The target is chorismate mutase from an unclassified member of the Lachnospiraceae, possibly just one domain of the enzyme.

Target sequence: MTDTDLQLQALRKDINAIDDELVKLFIQRMETAGKIGSLKKEAGLPVLNVKREDEVKERLTADVPEVYKESVKNLYDSIFSISRDYQESLKRK

Starting minibinder: SEEMREIEAMIALLQDELKDLIENYKYVKEKKRKMEEAGDKDEAKRRKLESYLRQHRRNIREIKEQIRALKRKQ

Computed backbone of the complex, before any changes:
């Protein structure tokens, strides 16, 4: 087993631990989005708010290293899309 | 009456939401206008902005109808 193989194994272990935490936080976010979606269903309120989403992305990336800003914005485009679809599915039930 | 106060409160909530929807519609329309003025040819981005405009227009219509329905109960 090469020295490179050992370093890769350690880094893969680190990524796996990070992924476990990412999933936990994402599930917590989805649960909160579900509560928001239920309240919006009860009140007849729309889910989509592009200005708020853009403001959130700007706030979240304000202190992010430049090299990662676009990645974080792309991640949150996906998160917003997934979250809106989930909230809309709850409104239609 | 208690029922009338509840209807009035819901109308006020929906009127605030309508104001926010109109502001958002204008915001998205301005994003599209700036993209066009800059000569940005990203077709996927243009289609997404147009989809958002359609969704906001639909949401505005739906909120207006909800307000009308509640006013008819008064």
């Amino acid at each position: 087993m090469t020295d490179t193989d050992l370093q890769l194994q350690a880094l893969r272990k680190d990524i796996n631990a990070i992924d476990d935490e990412l999933v936990k936080l994402f599930i917590q976010r989805m649960e909160t989005a579900g509560k928001i979606g239920s309240l919006k269903k009860e009140a007849g309120l729309p889910v989509l708010n592009v200005k708020r989403e853009d403001e959130v992305k700007e706030r979240l990336t304000a202190d992010v290293p430049e090299v990662y800003k676009e990645s974080v914005k792309n991640l949150y485009d996906s998160i917003f899309s997934i979250s809106r679809d989930y909230q809309e599915s709850l409104k239609r039930k | 009456s208690e029922e009338m106060r509840e209807i009035e409160a819901m109308i006020a909530l929906l009127q605030d939401e309508l104001k926010d929807l109109i502001e958002n519609y204008k915001y998205v329309k301005e994003k599209k206008r700036k993209m066009e003025e800059a000569g940005d040819k990203d077709e996927a981005k243009r289609r997404k902005l147009e989809s958002y405009l359609r969704q906001h227009r639909r949401n505005i219509r739906e909120i207006k109808e909800q307000i009308r329905a509640l006013k008819r109960k008064q």

All structures and binding effects described here are predicted by a model, and none should be taken as an experimental result.

The Y27D mutant of the binder gives a large predicted loss. In the starting design, Tyr27 on the first helix lies against the target's Val50, Lys51 and Asp54 and hydrogen-bonds to Asp54. The mutant cannot be placed on the target with confidence. Aspartate probably covers too little of this surface, and it would bring a negative charge toward the target's own carboxylate.

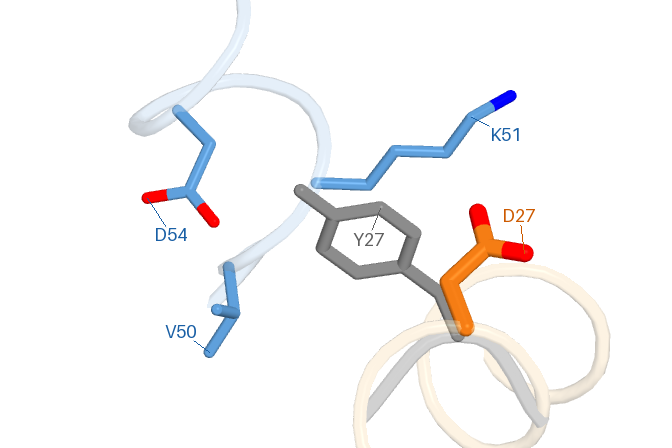
Y27D overlaid on the starting pose, with the old side chain in gray, the new one in orange and the target's Val50, Lys51 and Asp54 in blue. Only one of the repeated predictions is pictured each time, with dashes for its possible hydrogen bonds; the discussion ignores those that don't recur across predictions.

Y27W is predicted to destabilize the complex, though less severely. Tryptophan retains an aromatic face and a hydrogen-bond donor, which may explain the milder loss, but its binding mode is too uncertain to show whether it replaces the tyrosine's contacts.

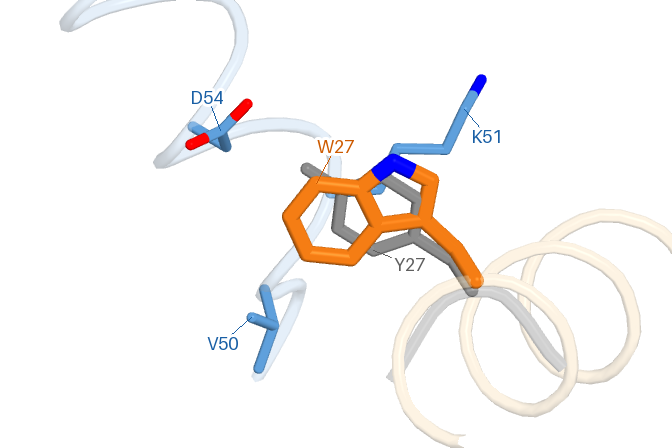
Y27W beside the target's Val50, Lys51 and Asp54.

With Y27W and Q66R together, the binder is less likely to bind, by the model. Gln66, on its second helix, originally rests on the target's Gly44 and hydrogen-bonds to that residue's backbone. The mutant has no reliable pose, and since Y27W alone is also a loss, little can be concluded about arginine. The starting sequence remains the working design.

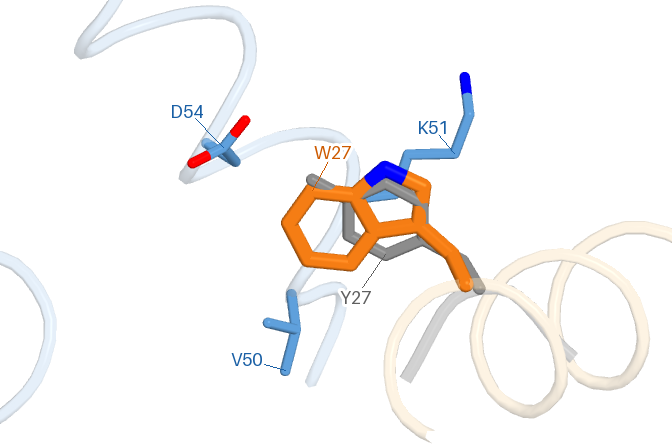
The Y27W edit of the double mutant, with target residues Val50, Lys51 and Asp54.

Pairing D20Y with I63L brings a predicted loss. The binder's Asp20 hydrogen-bonds to the target's Asn49, whereas its Ile63 only grazes Gly44 and Pro46. A bulky ring may fit poorly at that small polar contact, but the mutant's placement is uncertain and the two edits cannot be separated.

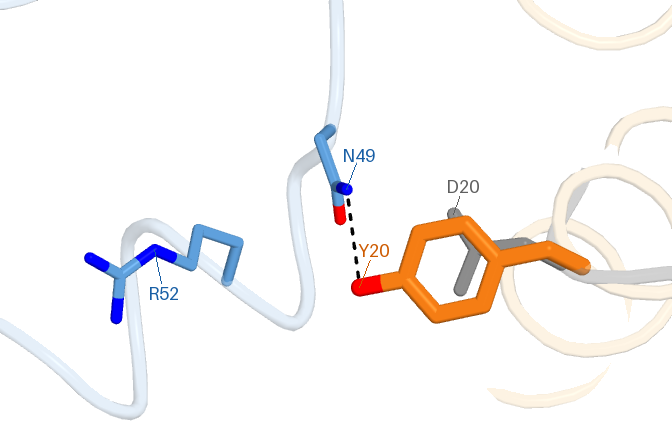
D20Y near the target's Asn49 and Arg52.

The combination M10V, E17V, Y52D and H56Y leaves predicted binding essentially unchanged and is not kept. The binder's new Tyr56 preserves the histidine's packing on the target's Leu48 and Val50 and adds hydrogen bonds to their backbone. Asp52 still touches the same pair, and position 10 stays clear of the target. On the other hand, Val17 keeps the contact with the target's Pro46 but gives up Leu45, and the binder's Lys48 comes near the like-charged target Arg84. The links from binder Asp20 and Glu23 to target Asn49 and Lys51 also disappear. These changes plausibly cancel.

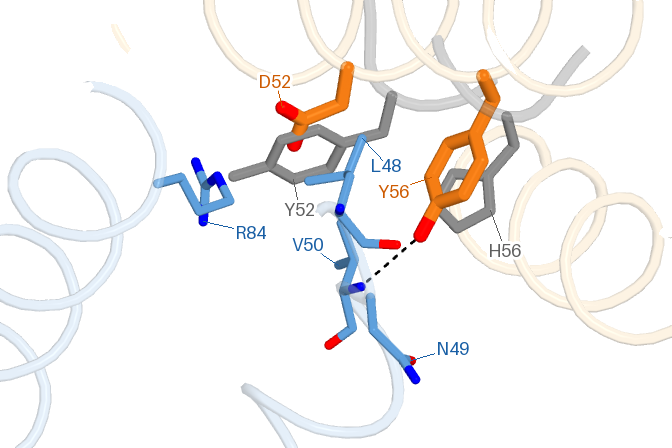
H56Y and Y52D with the target's Leu48, Asn49, Val50 and Arg84.

L21V, Y27W, H56F and N59F together produce a large predicted gain, and this mutant becomes the working design. On the binder's second helix, Phe56 takes over the packing on the target's Leu48 and Val50, and Phe59 that on Pro46. The partners are the same, but nonpolar rings now meet these nonpolar side chains, a likely source of the gain. Trp27 reproduces the tyrosine's contacts, including the hydrogen bond to target Asp54, and Glu23 adds packing on target Lys51. Val21 hardly reaches Pro46, and Gln66 loses its backbone hydrogen bond. No single edit can be credited, but tryptophan, unfavorable alone, is evidently accommodated in this company.

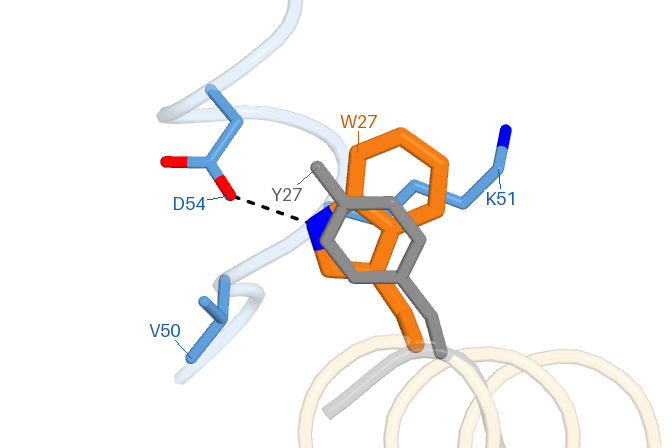
Y27W in the four-edit mutant, facing the target's Val50, Lys51 and Asp54.

E23T with Y52L is predicted to destabilize the complex greatly. In the working design, Glu23 forms a salt bridge with the target's Lys51, while Tyr52 covers its Leu48 and Val50 and hydrogen-bonds to its Arg84. Threonine lacks the charge and leucine the hydroxyl, so either edit could contribute, although no dependable structure emerges to tell.

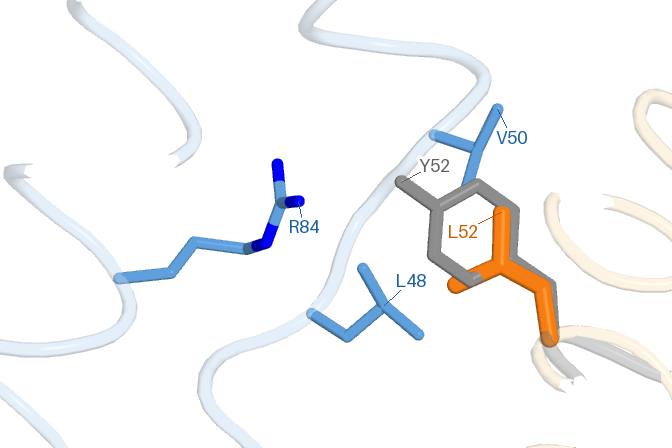
Y52L overlaid on the working design's pose, near the target's Leu48, Val50 and Arg84.

A mutant carrying V21L, W27Y, F56L and I63V is much less likely to bind, by the model. Its Leu21 regains the target's Pro46, Val63 brushes the same proline, and Tyr27 keeps the tryptophan's partners. Leu56, however, reaches the target's Leu48 but no longer Val50. Binder Asp20 also loses its hydrogen bond to Asn49, and Glu23 its packing on Lys51. The smaller side chains at 27 and 56 are reasonable suspects.

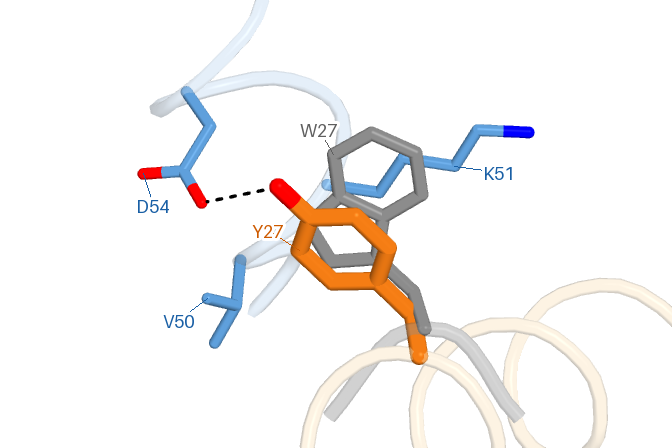
W27Y with target residues Val50, Lys51 and Asp54.

D20N plus V21L yields a predicted gain and is carried forward. The binder's Asn20 maintains the hydrogen bond to the target's Asn49 with a neutral amide, and the longer Leu21 restores packing on Pro46. Elsewhere, Phe59 extends its contact to target Leu48, while Glu23 stops packing on Lys51. Fuller coverage of the target's loop may explain the gain, though the amide could also contribute.

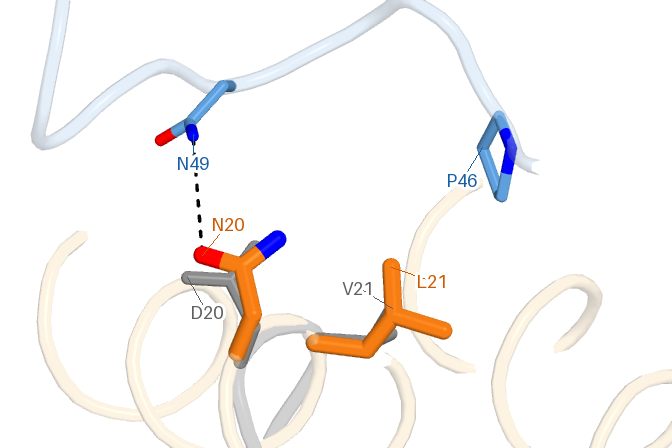
D20N and V21L beside the target's Pro46 and Asn49.

Combining N24S, Q55M, F56Y and F59M causes a large predicted loss, and the binding mode becomes uncertain. The binder's Asn24 had packed on and hydrogen-bonded to the target's Asn49 while also bonding to the backbone of Val50 and Lys51, a network that serine is probably too short to sustain. The other edits all alter side chains resting on target Leu48, so the cause may be shared.

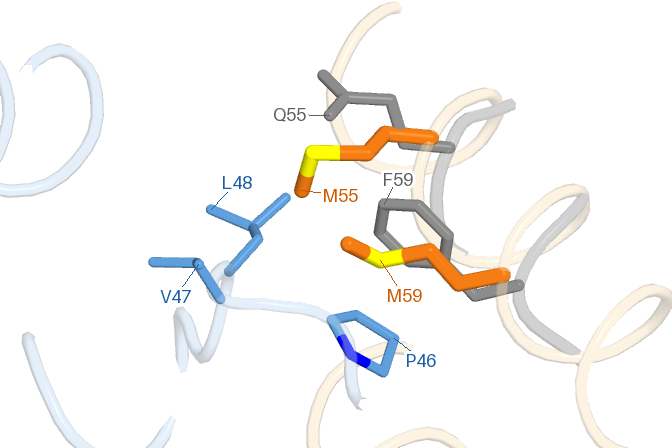
F59M and Q55M overlaid on the working design's pose, with the target's Pro46, Val47 and Leu48.

W27Y and F56L, now without other edits, give a large predicted loss. Tyr27 again has the same target partners as tryptophan, and Leu56 again falls short of Val50. This pair is therefore enough to do the damage. The missing contact points toward position 56, but the smaller ring at 27 may matter too.

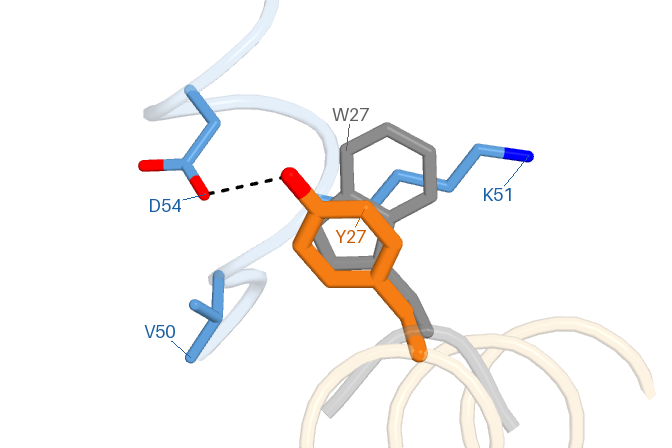
W27Y in the two-edit mutant, next to the target's Val50, Lys51 and Asp54.

The single edit L21W is predicted to destabilize the complex sharply. Leucine here lies against the target's Pro46, and with tryptophan the model finds no convincing arrangement. The site appears to have room for a medium aliphatic side chain but not for a rigid double ring.

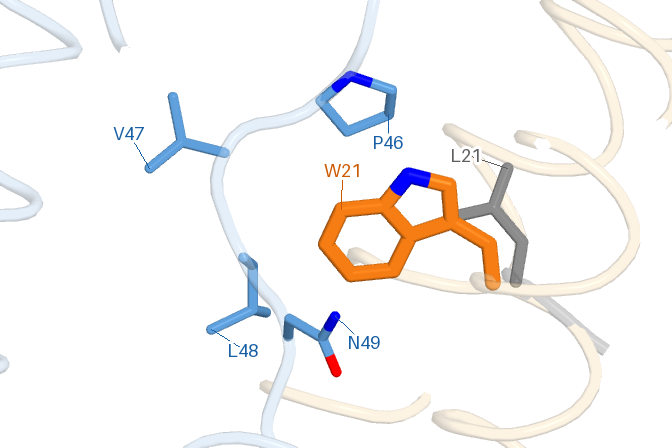
L21W overlaid on the working design's pose, by the target's Pro46, Val47, Leu48 and Asn49.

L21M, Q55G, F56L and Q66T make the binder far less likely to bind, by the model. The replaced residues had touched the target's Pro46, Leu48, Val50 and, faintly, Gly44. Glycine removes a side chain from Leu48 and tends to weaken helices, and F56L has featured in earlier losses. Without a trustworthy pose, these remain possible explanations.

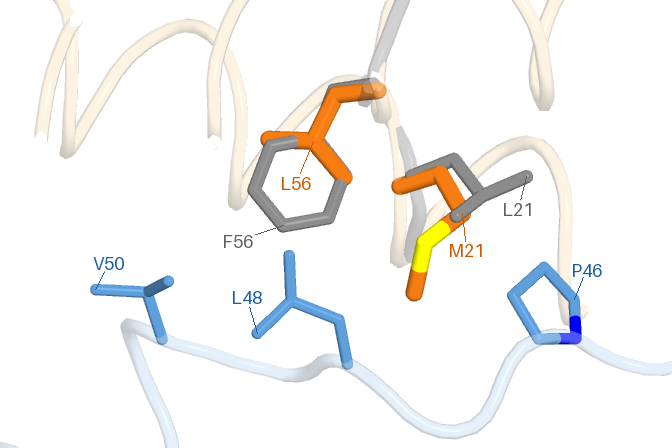
F56L and L21M overlaid on the working design's pose, with the target's Pro46, Leu48 and Val50.

Q66R on its own gives a predicted gain and joins the working design. The binder's Gln66 had only skimmed the target's Gly44, whereas arginine packs against it and hydrogen-bonds to the backbone of both Ala43 and Gly44. Here a target helix ends in a loop, an arrangement that typically leaves carbonyl oxygens exposed and should suit a long, positively charged donor.

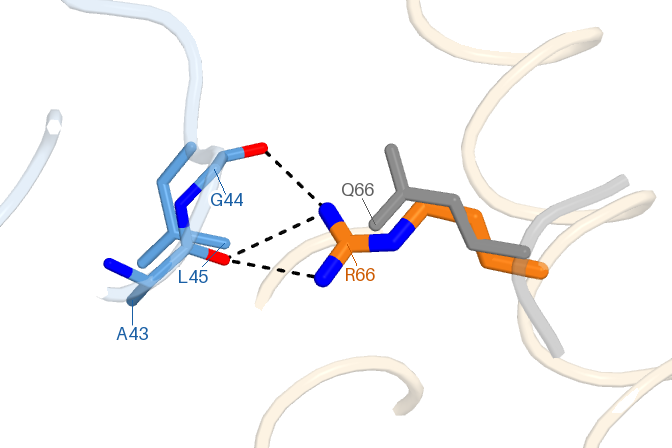
Q66R with the target's Ala43, Gly44 and Leu45.

A mutant with E17M and Y52W shows a large predicted loss and no well-defined pose. The binder's Glu17 had lain along the target's Leu45 and Pro46, and its Tyr52 along Leu48 and Val50. Both replacements are hydrophobic enough for such partners, so shape or the lost charge may be at issue, but the contacts do not settle it.

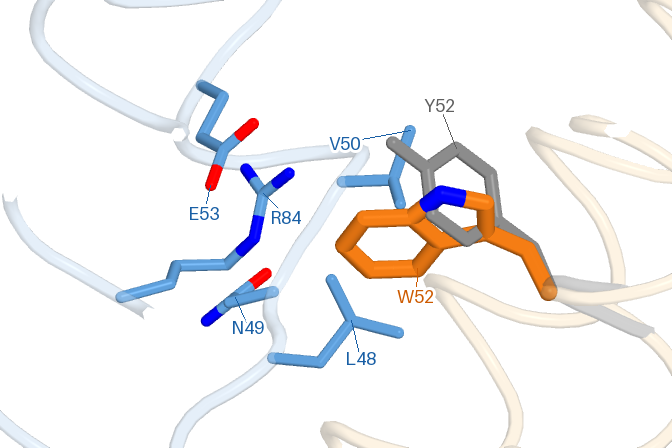
Y52W overlaid on the working design's pose, among the target's Leu48, Asn49, Val50, Glu53 and Arg84.

Together, L13I, N20D, Y52F and Q55D are predicted to destabilize the complex markedly. Ile13 loses a marginal contact with the target's Ala43, but Asp20 still bonds to Asn49, Phe52 still covers Leu48 and Val50, and Asp55 still meets Leu48. These contacts do not account for so large a change. Two added carboxylates, one against a leucine, may be costly to shield from water.

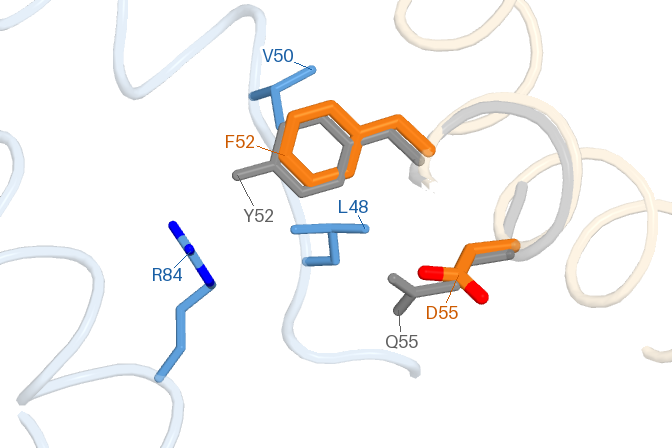
Y52F and Q55D near the target's Leu48, Val50 and Arg84.

K31A results in a predicted loss. The binder's Lys31 forms a salt bridge with the target's Asp54, which alanine cannot reach. Binder Trp27 also loses its hydrogen bond to Asp54, and Val28 its packing on Val50, suggesting that the lysine holds this stretch of helix against the target.

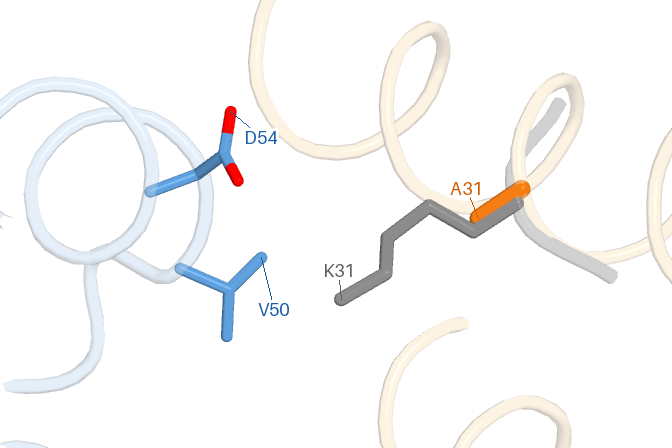
K31A beside the target's Val50 and Asp54.

The best design overall is the one completed by Q66R. It differs from the start by D20N, Y27W, H56F, N59F and Q66R, has a confidently modelled interface, and represents a large predicted gain.

Final sequence: SEEMREIEAMIALLQDELKNLIENYKWVKEKKRKMEEAGDKDEAKRRKLESYLRQFRRFIREIKERIRALKRKQ

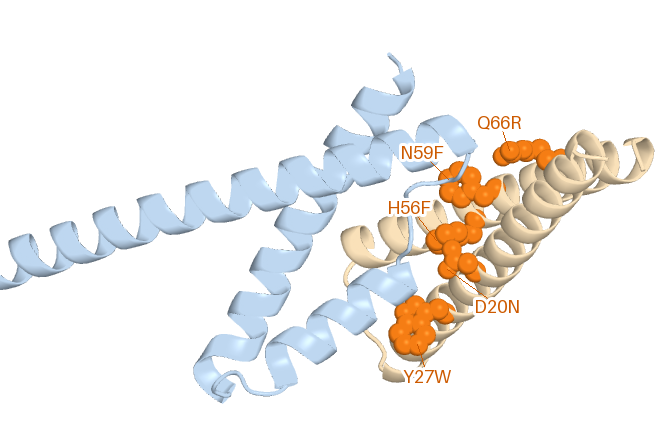
The final complex, with the target in pale blue, the binder in pale orange and side chains that differ from the start as orange spheres.

The predictions favor a binder that covers the target's Pro46, Leu48 and Val50 with well-fitted nonpolar surfaces. Leu21 and Phe59 serve the proline, while Tyr52 and Phe56 span the leucine and valine, with support from Glu17, Val28 and Gln55. Binder position 27 calls for an aromatic hydrogen-bond donor facing target Val50, Lys51 and Asp54, with tryptophan favored only in designs that also carry the two phenylalanines.

Around this core, the model prefers amides at binder positions 20 and 24 for the target's Asn49 and nearby backbone, lysine at 31 for Asp54, and arginine at 66 for the backbone of Ala43 and Gly44. The evidence is most direct for the lysine and arginine, each examined by a single edit. The changes to avoid, on these predictions, are aspartate at 27, tryptophan at 21, removal of the lysine at 31, and shrinking the side chains at 27 and 56 together.